# Substitutions in a minibinder against a plant leucine-rich repeat protein

The target was a leucine-rich repeat-containing N-terminal plant-type domain-containing protein from Rosaceae, possibly just one domain of it.

Target sequence: MMDIYRLNISHYFLLLFCLFGNIGLASTNVKSICIEEERQALVSFKQDLKDPSGRLSSWVGHDCCQWEGISCNNRTGHVAKMDLRSPYPYPRQPDEEWGSSLGGKINPSLLSLKHLHYLDLSLNNFQGIPIPKFFGELKSLRYLNISFAWFGGEIPPSLGNLSNLNYLDLSSSYYVSKNLNWLSHLSSLKYLNLNRVNLSSTRGVTNWMHDVNMLPSLLELHLSAGFSTLLALENLIYNGIPSIVLFQENLQASNF

Starting 64-residue binder: ETKKEKELKEAIEDMLIAEMTEEEAVDNYKESGSEEDKKEAEEAKKVYKKKKANYQKKLKEVNQ

Here is the predicted structure of the unmutated complex.
Amino acid sequence: MMDIYRLNISHYFLLLFCLFGNIGLASTNVKSICIEEERQALVSFKQDLKDPSGRLSSWVGHDCCQWEGISCNNRTGHVAKMDLRSPYPYPRQPDEEWGSSLGGKINPSLLSLKHLHYLDLSLNNFQGIPIPKFFGELKSLRYLNISFAWFGGEIPPSLGNLSNLNYLDLSSSYYVSKNLNWLSHLSSLKYLNLNRVNLSSTRGVTNWMHDVNMLPSLLELHLSAGFSTLLALENLIYNGIPSIVLFQENLQASNF
Amino acid sequence: ETKKEKELKEAIEDMLIAEMTEEEAVDNYKESGSEEDKKEAEEAKKVYKKKKANYQKKLKEVNQ
Repeated sequence: MMDIYRLNISHYFLLLFCLFGNIGLASTNVKSICIEEERQALVSFKQDLKDPSGRLSSWVGHDCCQWEGISCNNRTGHVAKMDLRSPYPYPRQPDEEWGSSLGGKINPSLLSLKHLHYLDLSLNNFQGIPIPKFFGELKSLRYLNISFAWFGGEIPPSLGNLSNLNYLDLSSSYYVSKNLNWLSHLSSLKYLNLNRVNLSSTRGVTNWMHDVNMLPSLLELHLSAGFSTLLALENLIYNGIPSIVLFQENLQASNF
Repeated sequence: ETKKEKELKEAIEDMLIAEMTEEEAVDNYKESGSEEDKKEAEEAKKVYKKKKANYQKKLKEVNQ
């Protein structure tokens, strides 16, 4: 049994911990430290999406760090990762037109996520809308995967503003690029996937090869066979790209 | 995609994610100085080294 002076000291230490110390209680508050501005940004983002399978039904309540697809920095509570990759993009049953795919519109409220470094929207169905130009303002991004998400139009040159980007997967059959000169600004890029990207509107093979060769950190490049020849592939290897993976579904026998 | 090409793609993705995780853990330790954050940063470095070694292995398998 504590005597009076030990009880009094313990009481005052508890009060001081409440005023100055947040370490012991902060570890229990990590999941309640979802930044309210960021939570509201995610709510706005969800509202513009079509979500027929209900994948975002967990996006309720105060702690956005517990929401499916959302991960936060344990120390700061900032949203660090958004993983909305569709696990089954095709219907499994006749009444599931979309499978698990998301669609609709991509709300620029994501710009409130100042610390977002991982964004995966792959294997969804955005029904041909353009890749948002504002993605180039998500300056903290290090991983961007929008593969097979049915984006259309031109790849926005603003993606070149993502100077911290390490991983970019743009593989799809729906969008085109006039040129790839914005790639030269991606000084940190280590992985680039352009499988099934339509490069035919570029100003010739040497234009996109030049832009890709200007990537100083690139470790791995994925291309479709239809956009490269053996000679173009040899030029990319000669100019120092360490690994080039060629996508060849029906040409691999003799040309490689 | 061949099986080896799919595995290579997964391996570089895993490596780069582990690198990001390590850098975040290191930054947390720099800000806090705590022994718990130091241990987390050390563990994340071990995971990154393992994922990098796996990527190098898968790269050799694709190039054979």

The site ran across the target's strands and neighboring loops, with Tyr118, Tyr143, Tyr167 and Tyr191 in the middle. Asn73 and Arg75 lay at one end, Val245 and Phe247 at the other, and Arg142 and Lys190 along the edge. The binder's first helix made nearly all the contacts. Every structure and binding effect described here was computed, not measured.

## 1. E24P

Under E24P, predicted binding was far worse than for the starting design. The binder's Glu24 had rested against target Asn73 and hydrogen-bonded to it, whereas the mutant could not be placed reliably. Proline cannot make that side-chain bond, and it probably also disturbed the first helix.

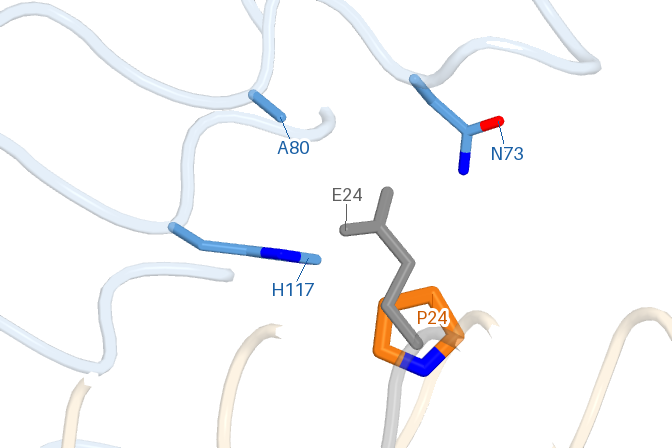
E24P near target Asn73, Ala80 and His117, with the old side chain gray, the new one orange and target residues blue. Throughout, dashed lines are the polar contacts of just the one model drawn; a bond that most other predictions lack is treated as absent in the text.

## 2. E5L/E13M/E19H

With E5L/E13M/E19H, the binder was predicted to bind much less readily. In the first helix, Glu5 had lain against target Val245, Glu13 had hydrogen-bonded to target Tyr143, and Glu19 had formed a salt bridge with target Lys190. No dependable pose emerged. Losing those polar interactions may have outweighed any relief of repulsion between Glu13 and target Asp120, but no substitution could be blamed individually.

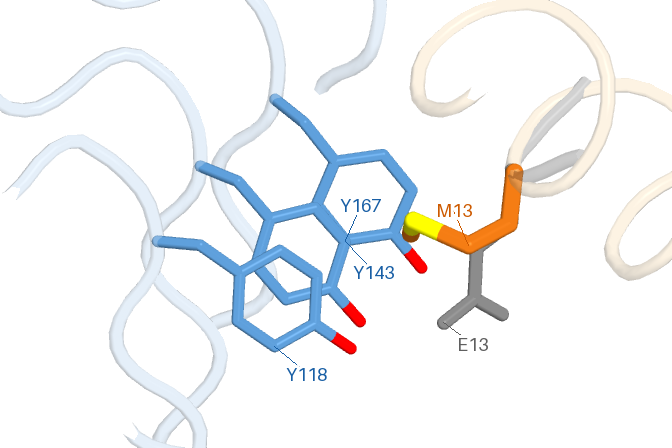
E13M near target Tyr118, Tyr143 and Tyr167, with the mutant laid onto the earlier pose.

## 3. L16D

In this binder, L16D reduced predicted binding. Leu16, midway along the first helix, had nestled against target Tyr167 and Lys190. The mutant adopted a different pose, with Asp16 touching target Phe148, hydrogen-bonding to Ser173 and pairing with Arg196. A carboxylate was presumably ill-suited to the original aromatic surface, and its new partners did not compensate.

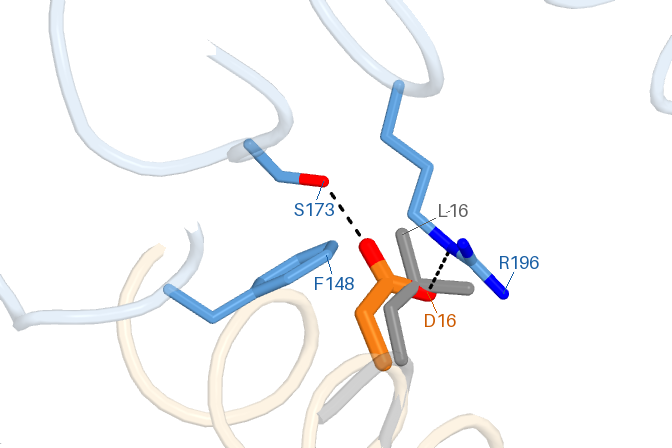
L16D with target Phe148, Ser173 and Arg196, the old binder laid onto the new pose.

## 4. E24D

E24D appeared unfavorable to binding in the model. The shorter acid gave up target Asn73 for a salt bridge with target Arg142. The pose shifted, breaking hydrogen bonds from binder Asn28 to target Arg75 and from binder Tyr55 to target Glu220. Glutamate's reach therefore seemed to matter beyond its charge.

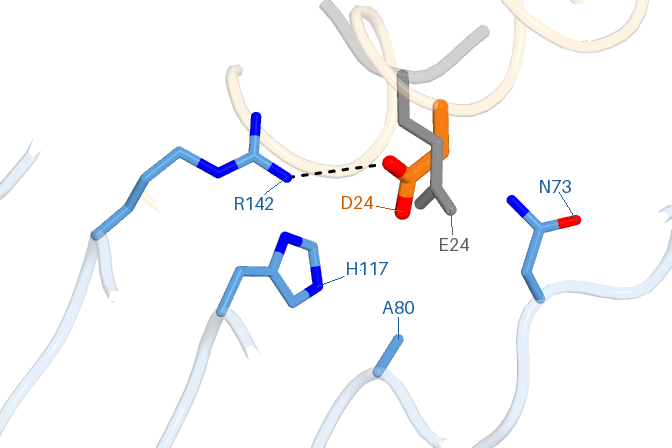
E24D among target Asn73, Ala80, His117 and Arg142.

## 5. E23D

E23D was a large upgrade to predicted binding, and the mutant became the best design so far. Both Glu23 and Asp23, in the first helix, formed a salt bridge with target Arg142, so the contacts did not explain the gain. Possibly the shorter side chain held that pair with less freedom to lose.

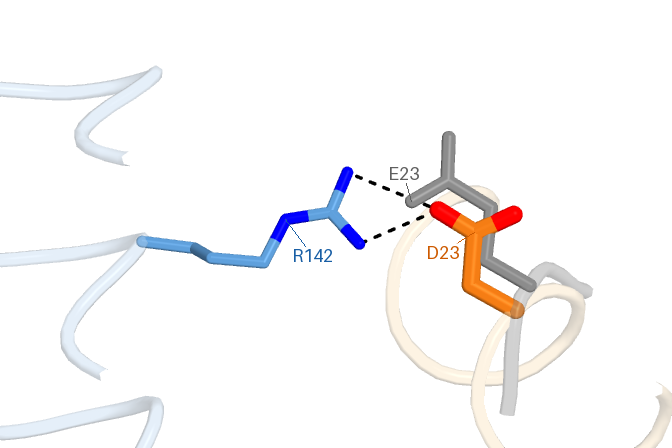
E23D beside target Arg142.

## 6. I17T/E24M/N54R

Set against the best design so far, I17T/E24M/N54R was a weaker predicted binder. Ile17 had leaned on target Tyr118, which the smaller Thr17 only grazed. Met24 exchanged the hydrogen bond to target Asn73 for contact with target Ala80, and binder Met20 moved from target Tyr143 to Tyr118. Position 54, in the second helix, made no lasting contact either way. The first-helix substitutions were the likelier causes, though neither was isolated.

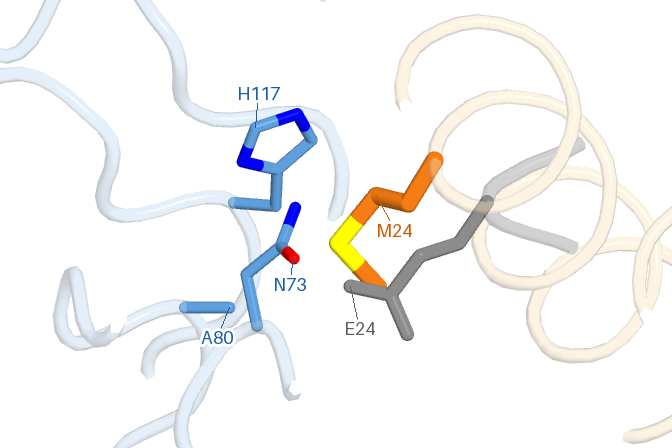
E24M near target Asn73, Ala80 and His117.

## 7. T21D

Under T21D, computed binding was better. Thr21, in the first helix, had had no steady partner, whereas Asp21 formed a salt bridge with target Lys81. The gain plausibly came from engaging that charge without sacrificing an existing contact. The best design so far now carried T21D/E23D.

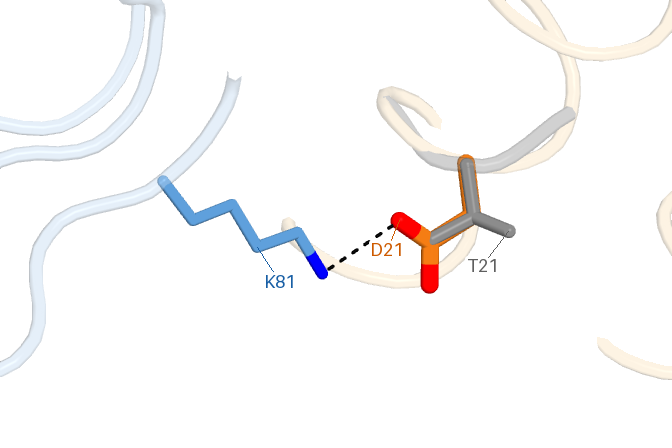
T21D beside target Lys81.

## 8. I12N/E24H/N63M

With I12N/E24H/N63M, the binder was expected to bind far less readily. Ile12 had fitted against target Tyr191, Leu219 and Glu220, Glu24 had held target Asn73, and Asn63, late in the second helix, had merely brushed target Pro242. The mutant had no convincing placement. A polar residue at the largely hydrophobic position 12 and another loss of Glu24 could each have contributed.

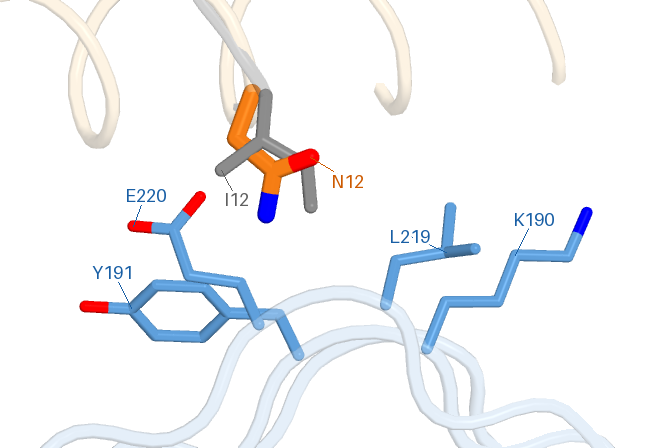
I12N near target Lys190, Tyr191, Leu219 and Glu220, with the mutant laid onto the earlier pose.

## 9. E13D/E31H/E40T

E13D/E31H/E40T sharply reduced predicted binding and left the pose uncertain. By now, binder Glu13 paired with target Arg85, besides hydrogen-bonding to Tyr143 and lying against Tyr167. Binder Glu31 had contacted target Arg75, while Glu40, in the second helix, had scarcely reached target Asn74. Aspartate may have been too short for the polar partners of position 13, although the accompanying substitutions left that unproven.

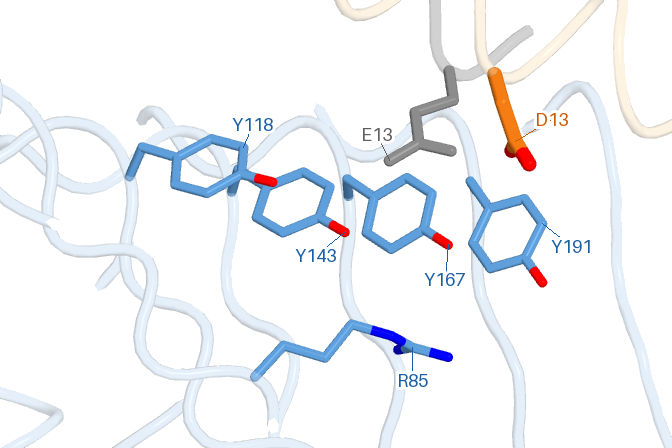
E13D among target Arg85, Tyr118, Tyr143, Tyr167 and Tyr191.

## 10. N28E

N28E appeared strongly unfavorable to modelled binding. Asn28, late in the first helix, had hydrogen-bonded to target Asn73 and Arg75. Glu28 kept the former bond and made a salt bridge with Arg75, but binder Glu24 no longer sat snugly against Asn73. The longer acid may have unsettled its like-charged neighbor, though these contacts hardly accounted for so large a loss.

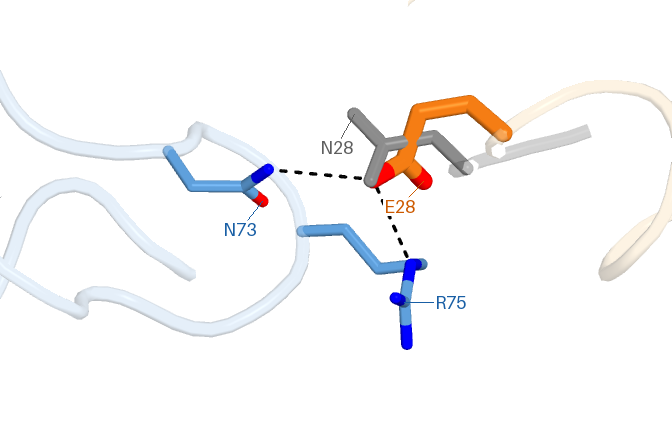
N28E with target Asn73 and Arg75.

## 11. Y55K

Y55K was a large downgrade to predicted binding, with no trustworthy pose. Tyr55, in the second helix, had only skimmed target Leu219 and Glu220 in the best design so far, so its contacts explained little. Lysine might have complemented Glu220, but perhaps the aromatic ring was needed to support the binder's own helices.

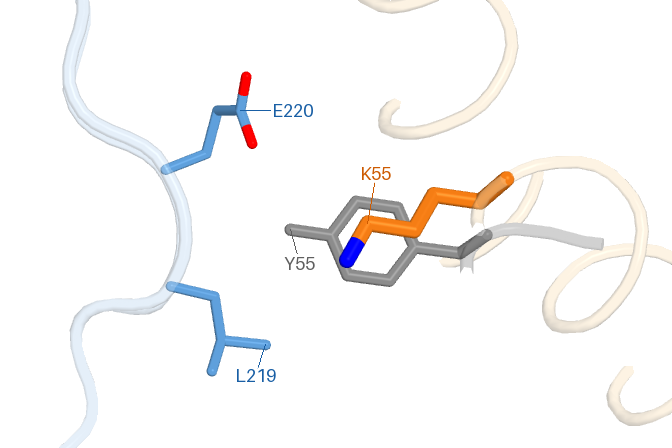
Y55K near target Leu219 and Glu220.

## 12. E1M/E5Q/D37M

E1M/E5Q/D37M was a stronger predicted binder than the best design so far, and replaced it. At the N-terminus, Met1 lightly touched target His222 and Phe247, where Glu1 had by then had no steady contact. Gln5 lay against target Val245, as Glu5 had. In the second helix, Met37 settled against target Arg75, which Asp37 had hardly reached, while binder Leu59 lost contact with target Ser243. Extra nonpolar contact may have helped, but the substitutions were tested together.

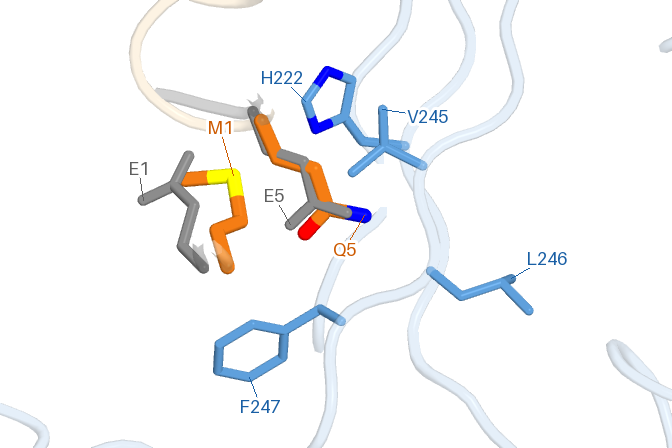
E5Q and E1M near target His222, Val245, Leu246 and Phe247.

## 13. E31D

Under E31D, predicted binding was essentially unaffected, so Glu31 stayed. Asp31, toward the end of the first helix, kept the contact with target Arg75 and added a salt bridge to it. An ion pair at this edge of the site may have gained little over hydration.

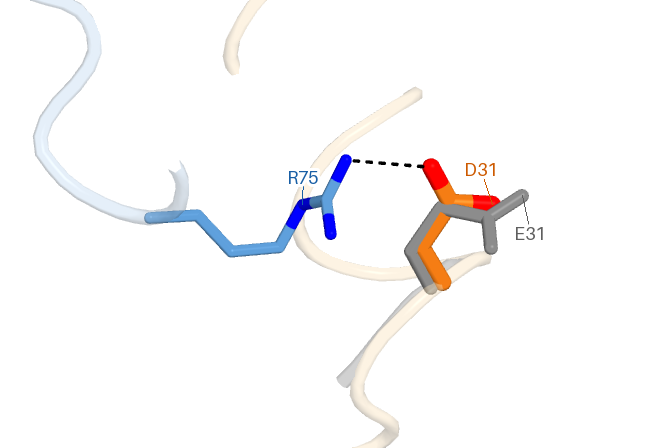
E31D beside target Arg75.

## 14. Q5E

With Q5E, the binder was predicted to bind about as before, and Gln5 was kept. Either side chain rested on target Val245, so charge seemed unimportant there. This reversion suggested that the gain in mutant 12 owed more to one or both methionines.

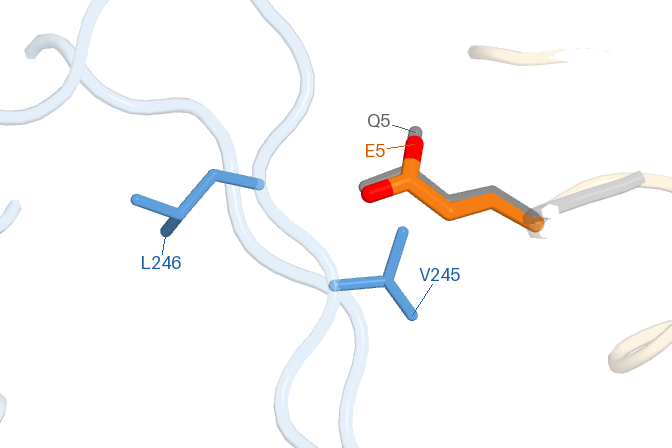
Q5E near target Val245 and Leu246.

## 15. E36L

E36L did not appreciably alter predicted binding and was not carried forward. Glu36, in the second helix, had formed a salt bridge with target Lys31, which Leu36 only brushed. That peripheral ion pair apparently contributed little.

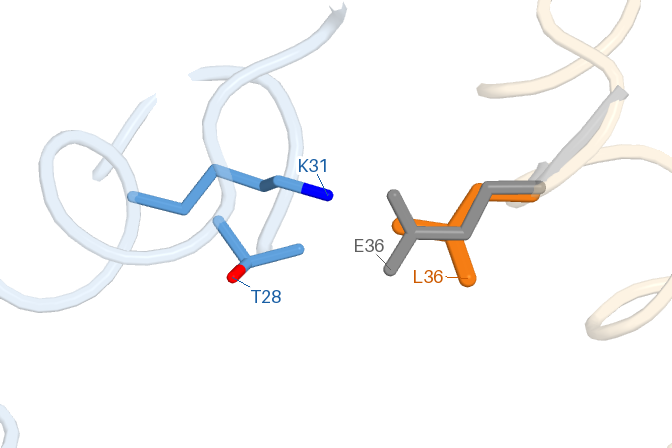
E36L near target Thr28 and Lys31.

## What the target wants from a binder

The best design overall was mutant 12, carrying E1M/E5Q/T21D/E23D/D37M. It was predicted to bind far better than the start, with a confidently modelled interface.

Final sequence: MTKKQKELKEAIEDMLIAEMDEDEAVDNYKESGSEEMKKEAEEAKKVYKKKKANYQKKLKEVNQ

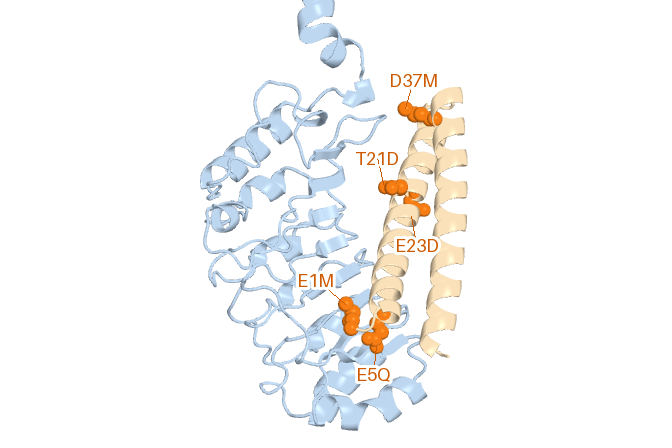
The final complex, with the target pale blue, the binder pale orange and side chains that differ from the start as orange spheres.

The predictions favored a helix presenting binder Ile12, Leu16, Ile17 and Met20 to the target's tyrosines, although only Leu16 was tested alone. Along the edge, they favored short acids: binder Asp21 for target Lys81 and Asp23 for target Arg142. They also supported keeping binder Glu24 and Asn28 against target Asn73 and Arg75, and Tyr55 in the second helix. Less certainly, they favored binder Glu13 reaching target Arg85 and Tyr143, and methionine at binder position 1, 37 or both. Binder positions 5, 31 and 36 tolerated the single substitutions tried.

The predictions argued against putting charge into the hydrophobic middle, proline into the binding helix, or anything tried in place of Glu24. They also warned against valuing a salt bridge for its own sake: a new one accompanied a gain at binder position 21, made no clear difference at 31, and accompanied losses at 16, 24 and 28, where existing contacts were disturbed.